Target, a thioredoxin-like fold domain-containing protein from the Asgard group: MSLEVDDNIKRQVKEIFQHMENKVIAKLFVDKDRCLTCAQTKELLELLAELAPENMIIIEEFNREDNPPEAEKYNIERYPTIILHGEKEHKVIFSGIPSGYEFGTIVEDILDISARKVTLKQENIEKIAKIDKPMKIQVFVTPTCPYCPAAVRMAHKLAMANPNITGEMIEATEFPELSQKFYVMGVPKTVIDEGTIQFEGAFPEDNFVEKVLEAYKKA

Starting design, a 68-residue minibinder: NFSENFRKAAELLKEIVLHYYENPGTEPDFILVHNFLAYKYGGDDEDFKRRLLILVKKYERIYYKLKQ

Predicted starting complex, target first:
């Protein structure tokens, strides 16, 4: 299964990436034995690095078979996993391949990290800043889901805004046991702190933040 | 037994499809729906899973026809 990206999309991404200001690091965790989409996920990251200016997207690959300390450091539970960060570490995570509609998601994440800027309302930045305990926001998606990028981007923006927040895209069909655990049948589905709060659909920013704060109060 | 579990799966499948038809903004994934129903009602019975898939594909076609 090879990665296919339209030439027009490649040109658009290349133009957008010319505006990158700061380096973005993509940590890629793969398992060569039991990972259906790891090769394609690597190809996707290599394409993004090729479309960016030289040395603006740095790929760091870690193979499970090598027992890399980074996999323990970041508590990697599934493969493939992409973690994006810049000068600062962010918990901006993709579990499974960010293909289809999620290709746009990872492009926009890269731009935000490179610019060191996230587009959120100031009042929501202030509300989220009060979260002082670890919080995990997982957004289940499929590549063909047109509503899913908005939900993933919300989780990722919050993770960029607060180091206590992990925002994880989960490609639901690659991880059936996890998807069954949370009864994922329609996407996007957002699961906060192992099910403390769950909701379906792509909520507007204010409503998404309200759900996150509700989960924080219950912790 | 097979017959009772399949009837329950079919009833829940209908309810699931109606839920997503009535609640736009979420996209049902019929592979995920099949996996869930097969897990809940089918155990390790491969004939159950196969027959359920046929029914799930029928409802997928109905769902998208109604959305037109």
């Amino acid at each position: 299964m090879s990665l296919e990206v339209d030439d027009n999309i490649k040109r658009q991404v290349k133009e957008i990436f010319q505006h990158m200001e700061n380096k973005v690091i993509a940590k890629l965790f793969v398992d060569k034995d039991r990972c259906l989409t790891c090769a394609q996920t690597k190809e996707l990251l290599e394409l993004l690095a090729e479309l960016a200016p030289e040395n603006m997207i740095i790929i760091e690959e870690f193979n499970r078979e090598d027992n890399p300390p980074e996999a323990e450091k970041y508590n990697i539970e599934r493969y493939p996993t992409i973690i994006l960060h810049g000068e600062k570490e962010h918990k901006v995570i993709f579990s499974g391949i960010p293909s289809g509609y999620e290709f746009g998601t990872i492009v926009e994440d890269i731009l935000d990290i490179s610019a060191r800027k996230v587009t959120l309302k100031q009042e929501n930045i202030e509300k989220i800043a009060k979260i002082d305990k670890p919080m995990k926001i997982q957004v289940f998606v499929t590549p063909t889901c047109p509503y899913c990028p908005a939900a993933v981007r919300m989780a990722h923006k919050l993770a960029m805004a607060n180091p206590n927040i992990t925002g994880e895209m989960i490609e639901a069909t690659e991880f059936p046991e996890l998807s069954q655990k949370f009864y994922v049948m329609g996407v996007p589905k957002t699961v906060i702190d192992e099910g403390t709060i769950q909701f379906e659909g792509a909520f507007p920013e204010d409503n998404f933040v309200e759900k996150v704060l509700e989960a924080y109060k219950k912790a | 037994n097979f017959s009772e579990n399949f009837r329950k799966a079919a009833e829940l499948l209908k309810e699931i499809v109606l839920h997503y038809y009535e609640n736009p903004g979420t996209e049902p994934d019929f592979i995920l729906v099949h996996n869930f129903l097969a897990y809940k009602y089918g155990g390790d019975d491969e004939d159950f899973k196969r027959r359920l898939l046929i029914l799930v594909k029928k409802y997928e076609r109905i769902y998208y026809k109604l959305k037109q």

The site centers on the target loop from Y183 to P188, flanked by T142 to Y147, a helical stretch from A172 to Q180, and E200 to A202. In the starting design, binder loop residues E27 and D29 pair backbone to backbone with target V187 and M185. Binder I16, Y20, V33 and F36 gather around M185, and Y20 also hydrogen-bonds to target E200 and the G186 backbone.

All structures and outcomes here come from computation, not laboratory measurement. Each mutant is made from and compared with the current lead, the best design so far.

A quick pass on E27→H with D29→S suggests no real change in predicted binding. Both binder loop positions keep their backbone hydrogen bonds. H27 adds contact with target C145, P146 and Y147, while S29 gives up target T142 and binder T26 leaves target V187. Gains and losses may cancel, and the starting design remains the current lead.

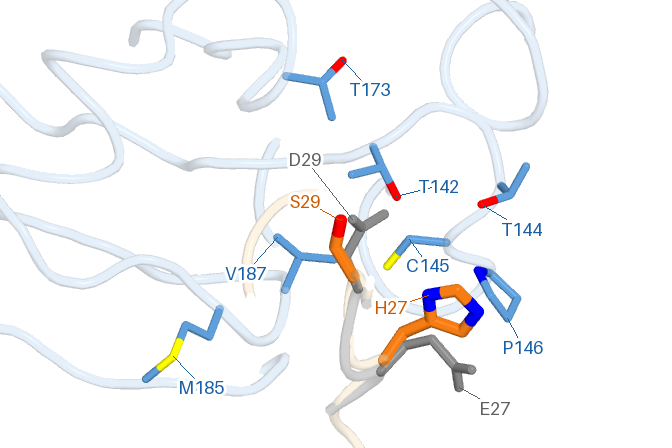
E27→H and D29→S near target T142, C145, P146, M185 and V187, with old side chains gray, new ones orange and target residues blue. These views use one predicted model apiece and draw its polar contacts as dashes; only those that persist from model to model count as bonds in the text.

Judged against the current lead, F36→K diminishes predicted binding. In the binder's second helix, F36 lies against target Y183 and M185, whereas the lysine mutant cannot be placed reliably. A flexible, charged chain is probably a poor substitute for a ring on this hydrophobic patch.

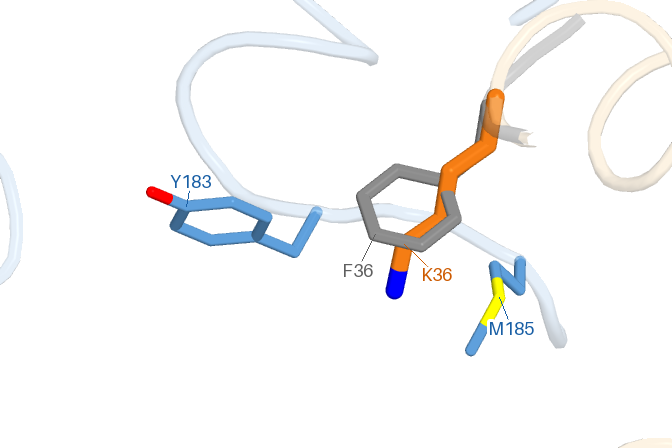
F36→K beside target Y183 and M185.

With Y39→K installed, the design is expected to be a superior binder. This second-helix position touches target Q180 before and after, and binder T26 loses target V187, so the contacts do not explain the gain. Attraction to nearby target E177 is one possibility. K39 is carried forward.

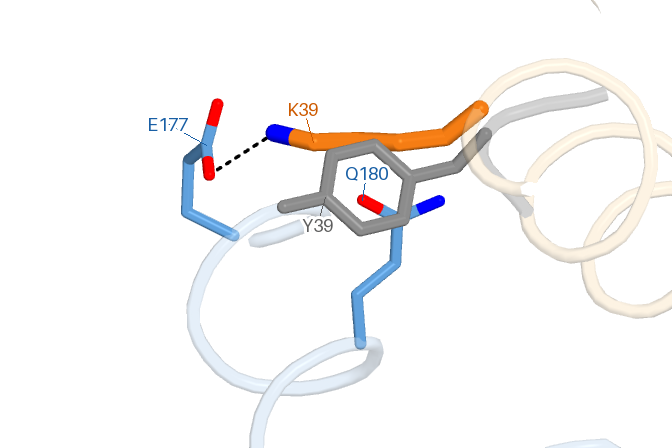
Y39→K with target E177 and Q180.

At a glance, L32→V seems to hurt predicted binding badly. From the second helix, leucine reaches target A172, T173, V184 and M185, but the mutant has no dependable bound arrangement. Valine is shorter and branches next to the backbone, which may suit neither this space nor the helix.

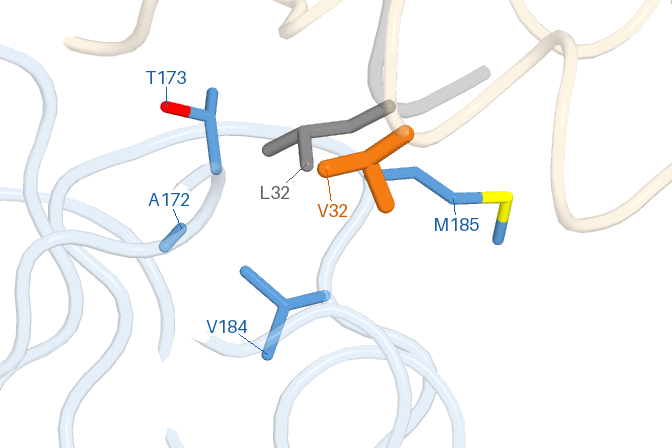
L32→V among target A172, T173, V184 and M185.

Against the current lead, I16→V with L32→Q confers much weaker modelled binding. In the first helix, the smaller V16 only grazes target M185. Q32 trades leucine's broad packing for a hydrogen bond to the target A172 backbone. That bond may not repay the burial of a polar group, though either replacement could be responsible.

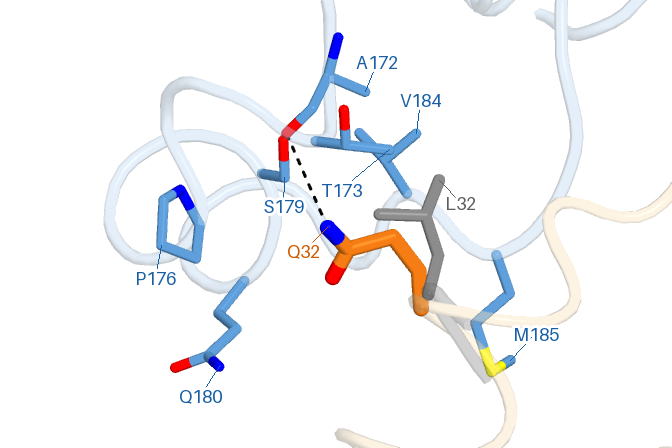
L32→Q with target residues including A172, T173, V184 and M185.

With D29→S in place, the design is predicted to bind better. Serine keeps the backbone bond to target M185 and loses the contact with T142, while binder I31 now rests on target T173. A small, neutral residue may let this region settle more comfortably. The earlier neutral pairing included H27 and lacked K39, so context appears to matter. S29 joins the current lead.

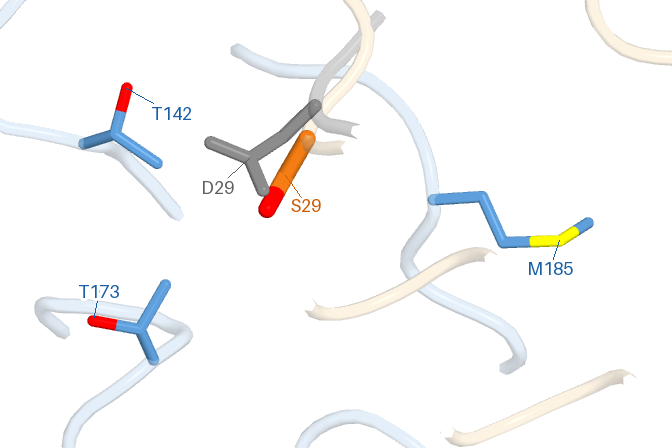
D29→S near target T142, T173 and M185.

A quick look at G25→F points to weaker predicted binding. The binder's loop glycine lightly brushes target Y147, V187, P188, G201 and A202, while phenylalanine leans on Y147 alone. The ring contact may not make up for crowding or the loss of glycine's backbone freedom.

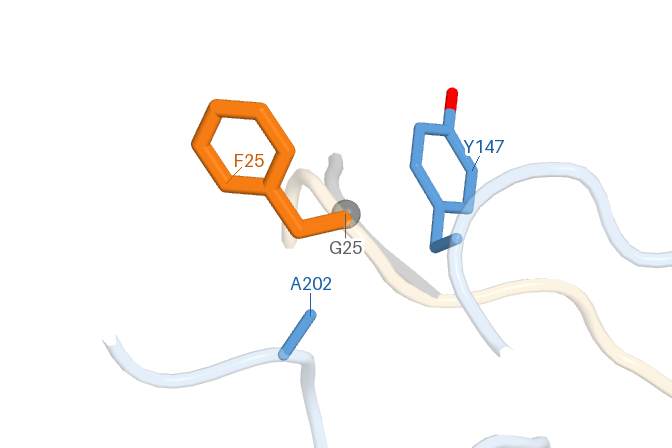
G25→F with target Y147 and A202.

Compared with the current lead, V33→W sharply diminishes computed binding. Valine in the second helix sits against target M185, and the tryptophan mutant has no trustworthy placement. The large indole probably cannot fit where the binder closes around that methionine.

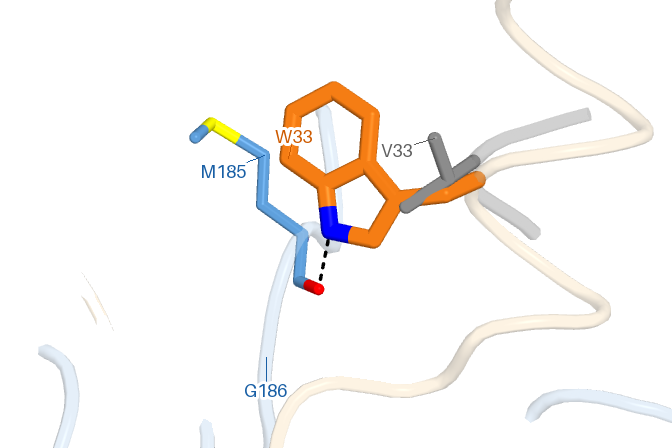
V33→W beside target M185 and G186.

With E27→D and L32→P installed, the design is expected to prove a stronger binder. D27 retains the contact with target C145 and the backbone bond to V187, and adds Y147. P32 keeps target A172 and S179, which leucine touches in the current lead, but releases T173 and V184. Binder S29 now meets target V184 and hydrogen-bonds to its backbone, binder T26 regains V187, and binder I16 eases away from M185.

Proline is often tolerated near the start of a helix, and here it may shape the adjoining loop in a way valine and glutamine cannot. This mutant does not separate the two replacements, and both are carried forward.

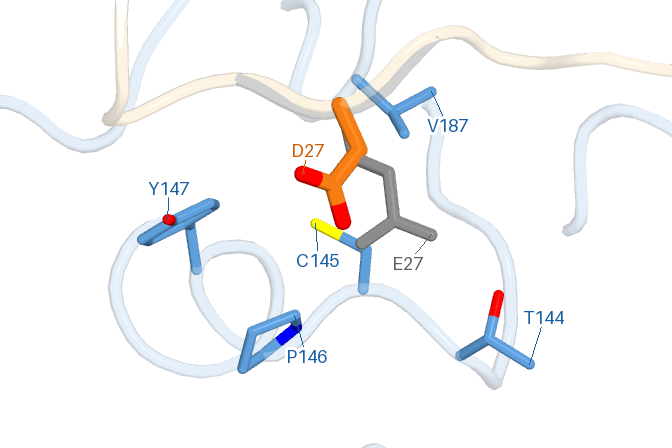
E27→D with target T144, C145, P146, Y147 and V187.

On a quick pass, I31→V with Y64→W seems to hurt predicted binding severely. Binder I31 touches target T173, and Y64, in the third helix, lies against target T144 and hydrogen-bonds to it. The mutant's position on the target is uncertain. Shortening residue 31, exchanging the tyrosine for a bulkier ring with no hydroxyl, or both could account for the loss.

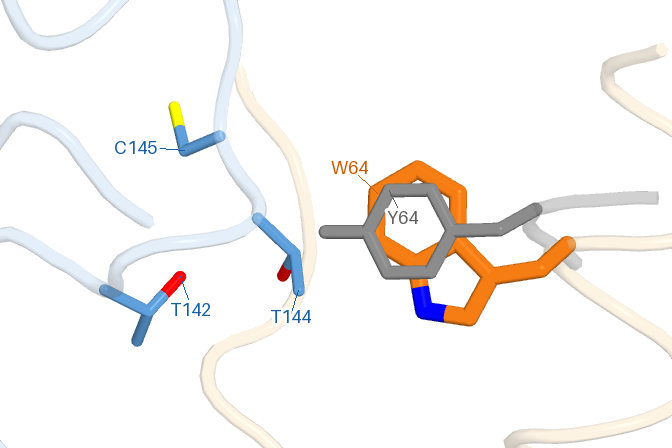
Y64→W near target T142, T144 and C145.

Judged against the current lead, the reversal D27→E lowers predicted binding. Glutamate keeps target C145 and the V187 backbone bond but loses Y147. Binder T26, S29 and Y64 also lose their packing against target V187, V184 and T144, respectively, although I16 regains M185 and S29 bonds to the G186 backbone. With charge unchanged, the shorter aspartate seems to seat the loop better, at least alongside P32. D27 stays.

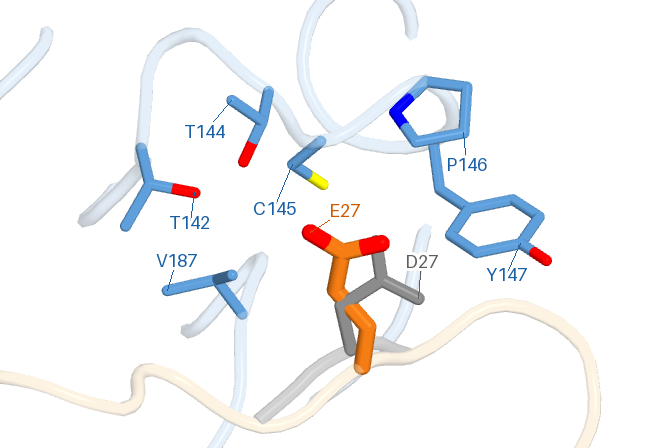
D27→E with target residues including C145, Y147 and V187.

Carrying G25→L and F36→Y, the design is expected to be a far inferior binder. In the current lead, G25 skims target Y147, P188, G201 and A202, and F36 covers Y183 and M185. No reliable complex emerges for the mutant. Added loop bulk and a hydroxyl on a hydrophobic patch are both plausible costs that this pair cannot distinguish.

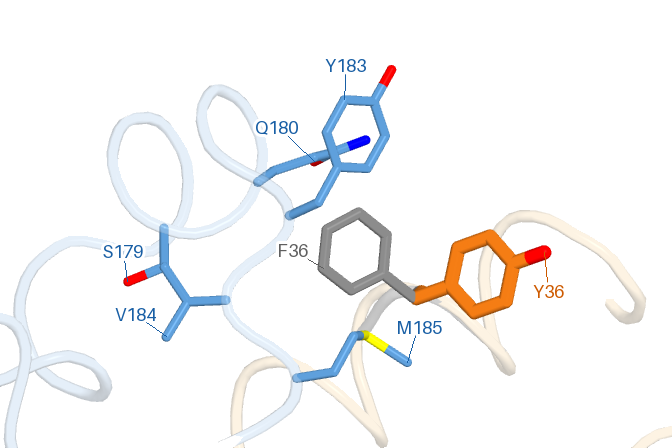
F36→Y overlaid on the current lead's pose, near target Y183, V184 and M185.

A quick check of S29→D shows a steep fall in predicted binding. Serine hydrogen-bonds to the backbone of target V184 and M185, while the aspartate mutant cannot be positioned with confidence. A carboxylate cannot donate a hydrogen bond as a hydroxyl does, and its charge is probably unwelcome so near backbone carbonyls. This agrees with the earlier gain from serine.

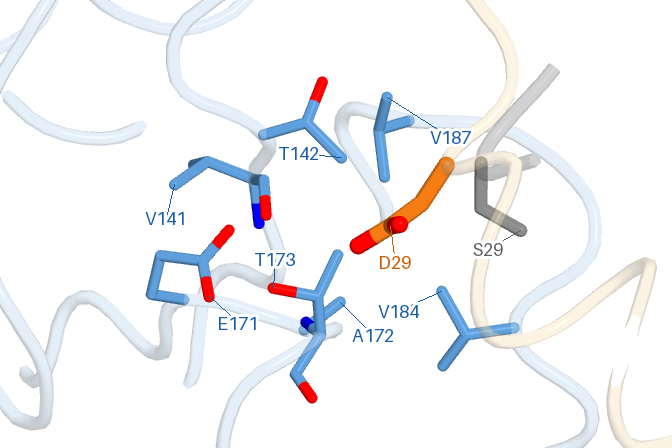
S29→D overlaid on the current lead's pose, near target T142, E171, V184 and V187.

Relative to the current lead, T26→I confers greatly diminished modelled binding. This binder loop position keeps target E200 but shifts from V187 to G186 and G201. Binder S29 moves its packing from target V184 to V187, D27 loses C145, and F36 loses Y183. Replacing threonine's hydroxyl with a larger nonpolar group appears to disturb the fit well beyond the loop.

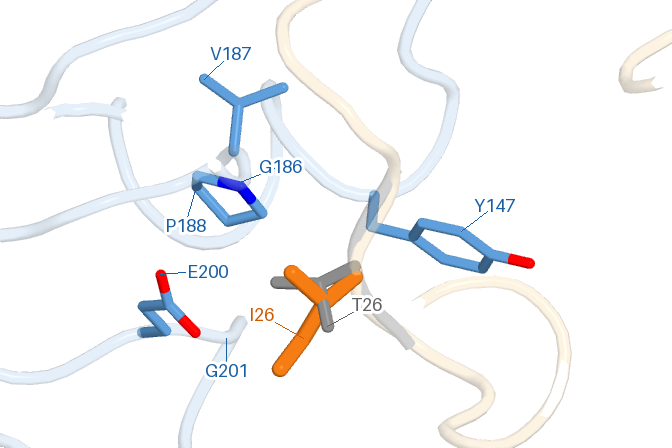
T26→I with target residues including G186, V187, E200 and G201.

With G25→L alone, the design is predicted to be a much poorer binder. Glycine's faint contacts around target Y147 and P188 give way to an uncertain placement. Leucine is therefore enough for a large loss, which leaves the effect of F36→Y unknown. Together with the phenylalanine result, this suggests the loop needs glycine's small size or flexibility.

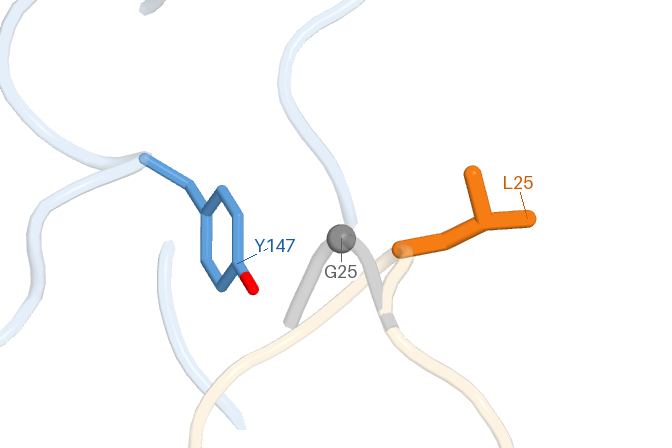
G25→L overlaid on the current lead's pose, beside target Y147.

At a glance, Y64→E seems to hurt computed binding considerably. Glutamate loses the tyrosine's hydrogen bond to target T144 and hardly reaches that residue. Binder S29 also loses its V184 packing and its side-chain bonds to the target backbone. The tyrosine may brace the binder so that its loop stays seated.

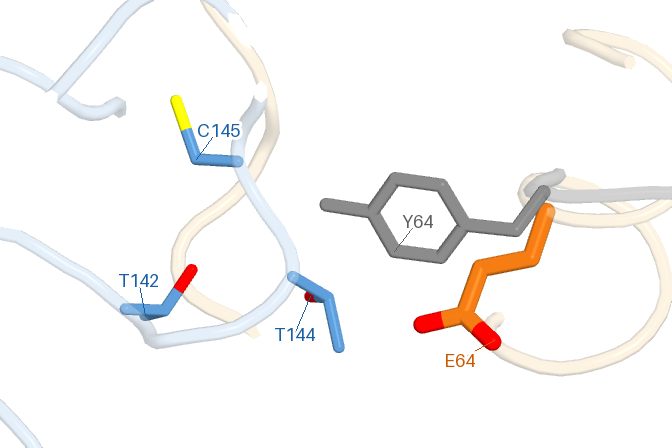
Y64→E near target T142, T144 and C145.

Set against the current lead, I16→Q with F36→V gives far weaker predicted binding. Q16 makes fuller contact with target M185 than isoleucine does, and V36 still touches Y183 and M185, so the contact partners do not explain the drop. Valine may cover less surface than the ring, or glutamine may be too polar for its surroundings, but neither is tested alone.

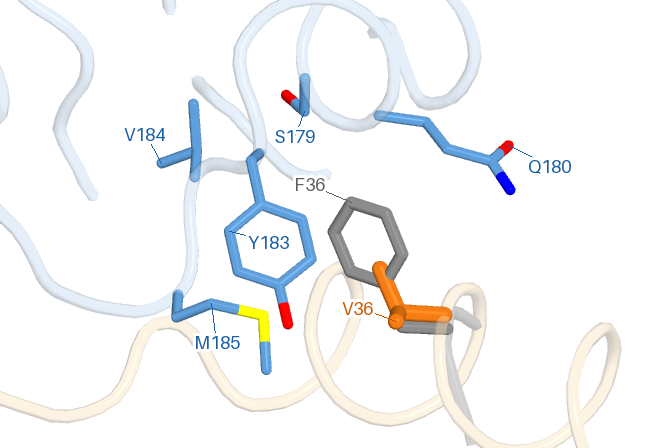
F36→V with target S179, Q180, Y183, V184 and M185.

The best design overall carries E27→D, D29→S, L32→P and Y39→K. It is predicted to bind far better than the start, and its interface is modelled with confidence.

Final sequence: NFSENFRKAAELLKEIVLHYYENPGTDPSFIPVHNFLAKKYGGDDEDFKRRLLILVKKYERIYYKLKQ

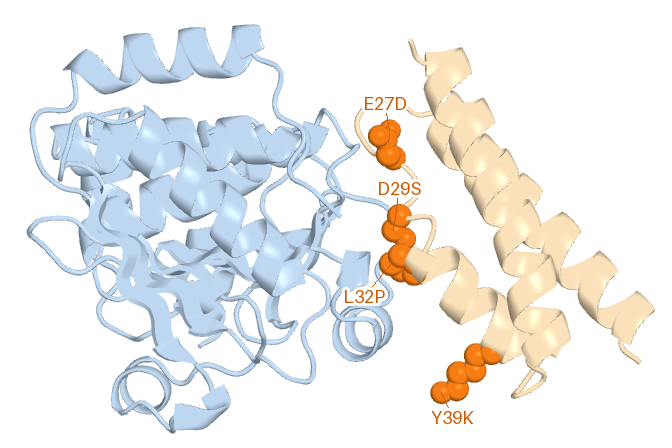
The final complex, with the target pale blue, the binder pale orange and side chains that differ from the start as orange spheres.

The predictions favor a binder loop that pairs with the backbone of target M185 and V187 and keeps its own side chains compact. That means glycine at binder position 25, threonine at 26 against target V187 and E200, aspartate at 27 beside C145 and Y147, and serine at 29 to hydrogen-bond with the target backbone. Proline at 32 is favored together with D27, though its own share is untested. Lysine is preferred to tyrosine at 39 without a clear contact to explain it.

Around that loop, the favored design covers target M185 with binder Y20, V33 and F36, rests I31 on target T173, and makes tyrosine hydrogen bonds from Y20 to target G186 and E200 and from Y64 to target T144. Y20 is never varied, so its role rests on contacts alone. On the binder, the predictions argue against bulk at 25, 26 or 33, negative charge at 29 or 64, valine at 32 and lysine at 36.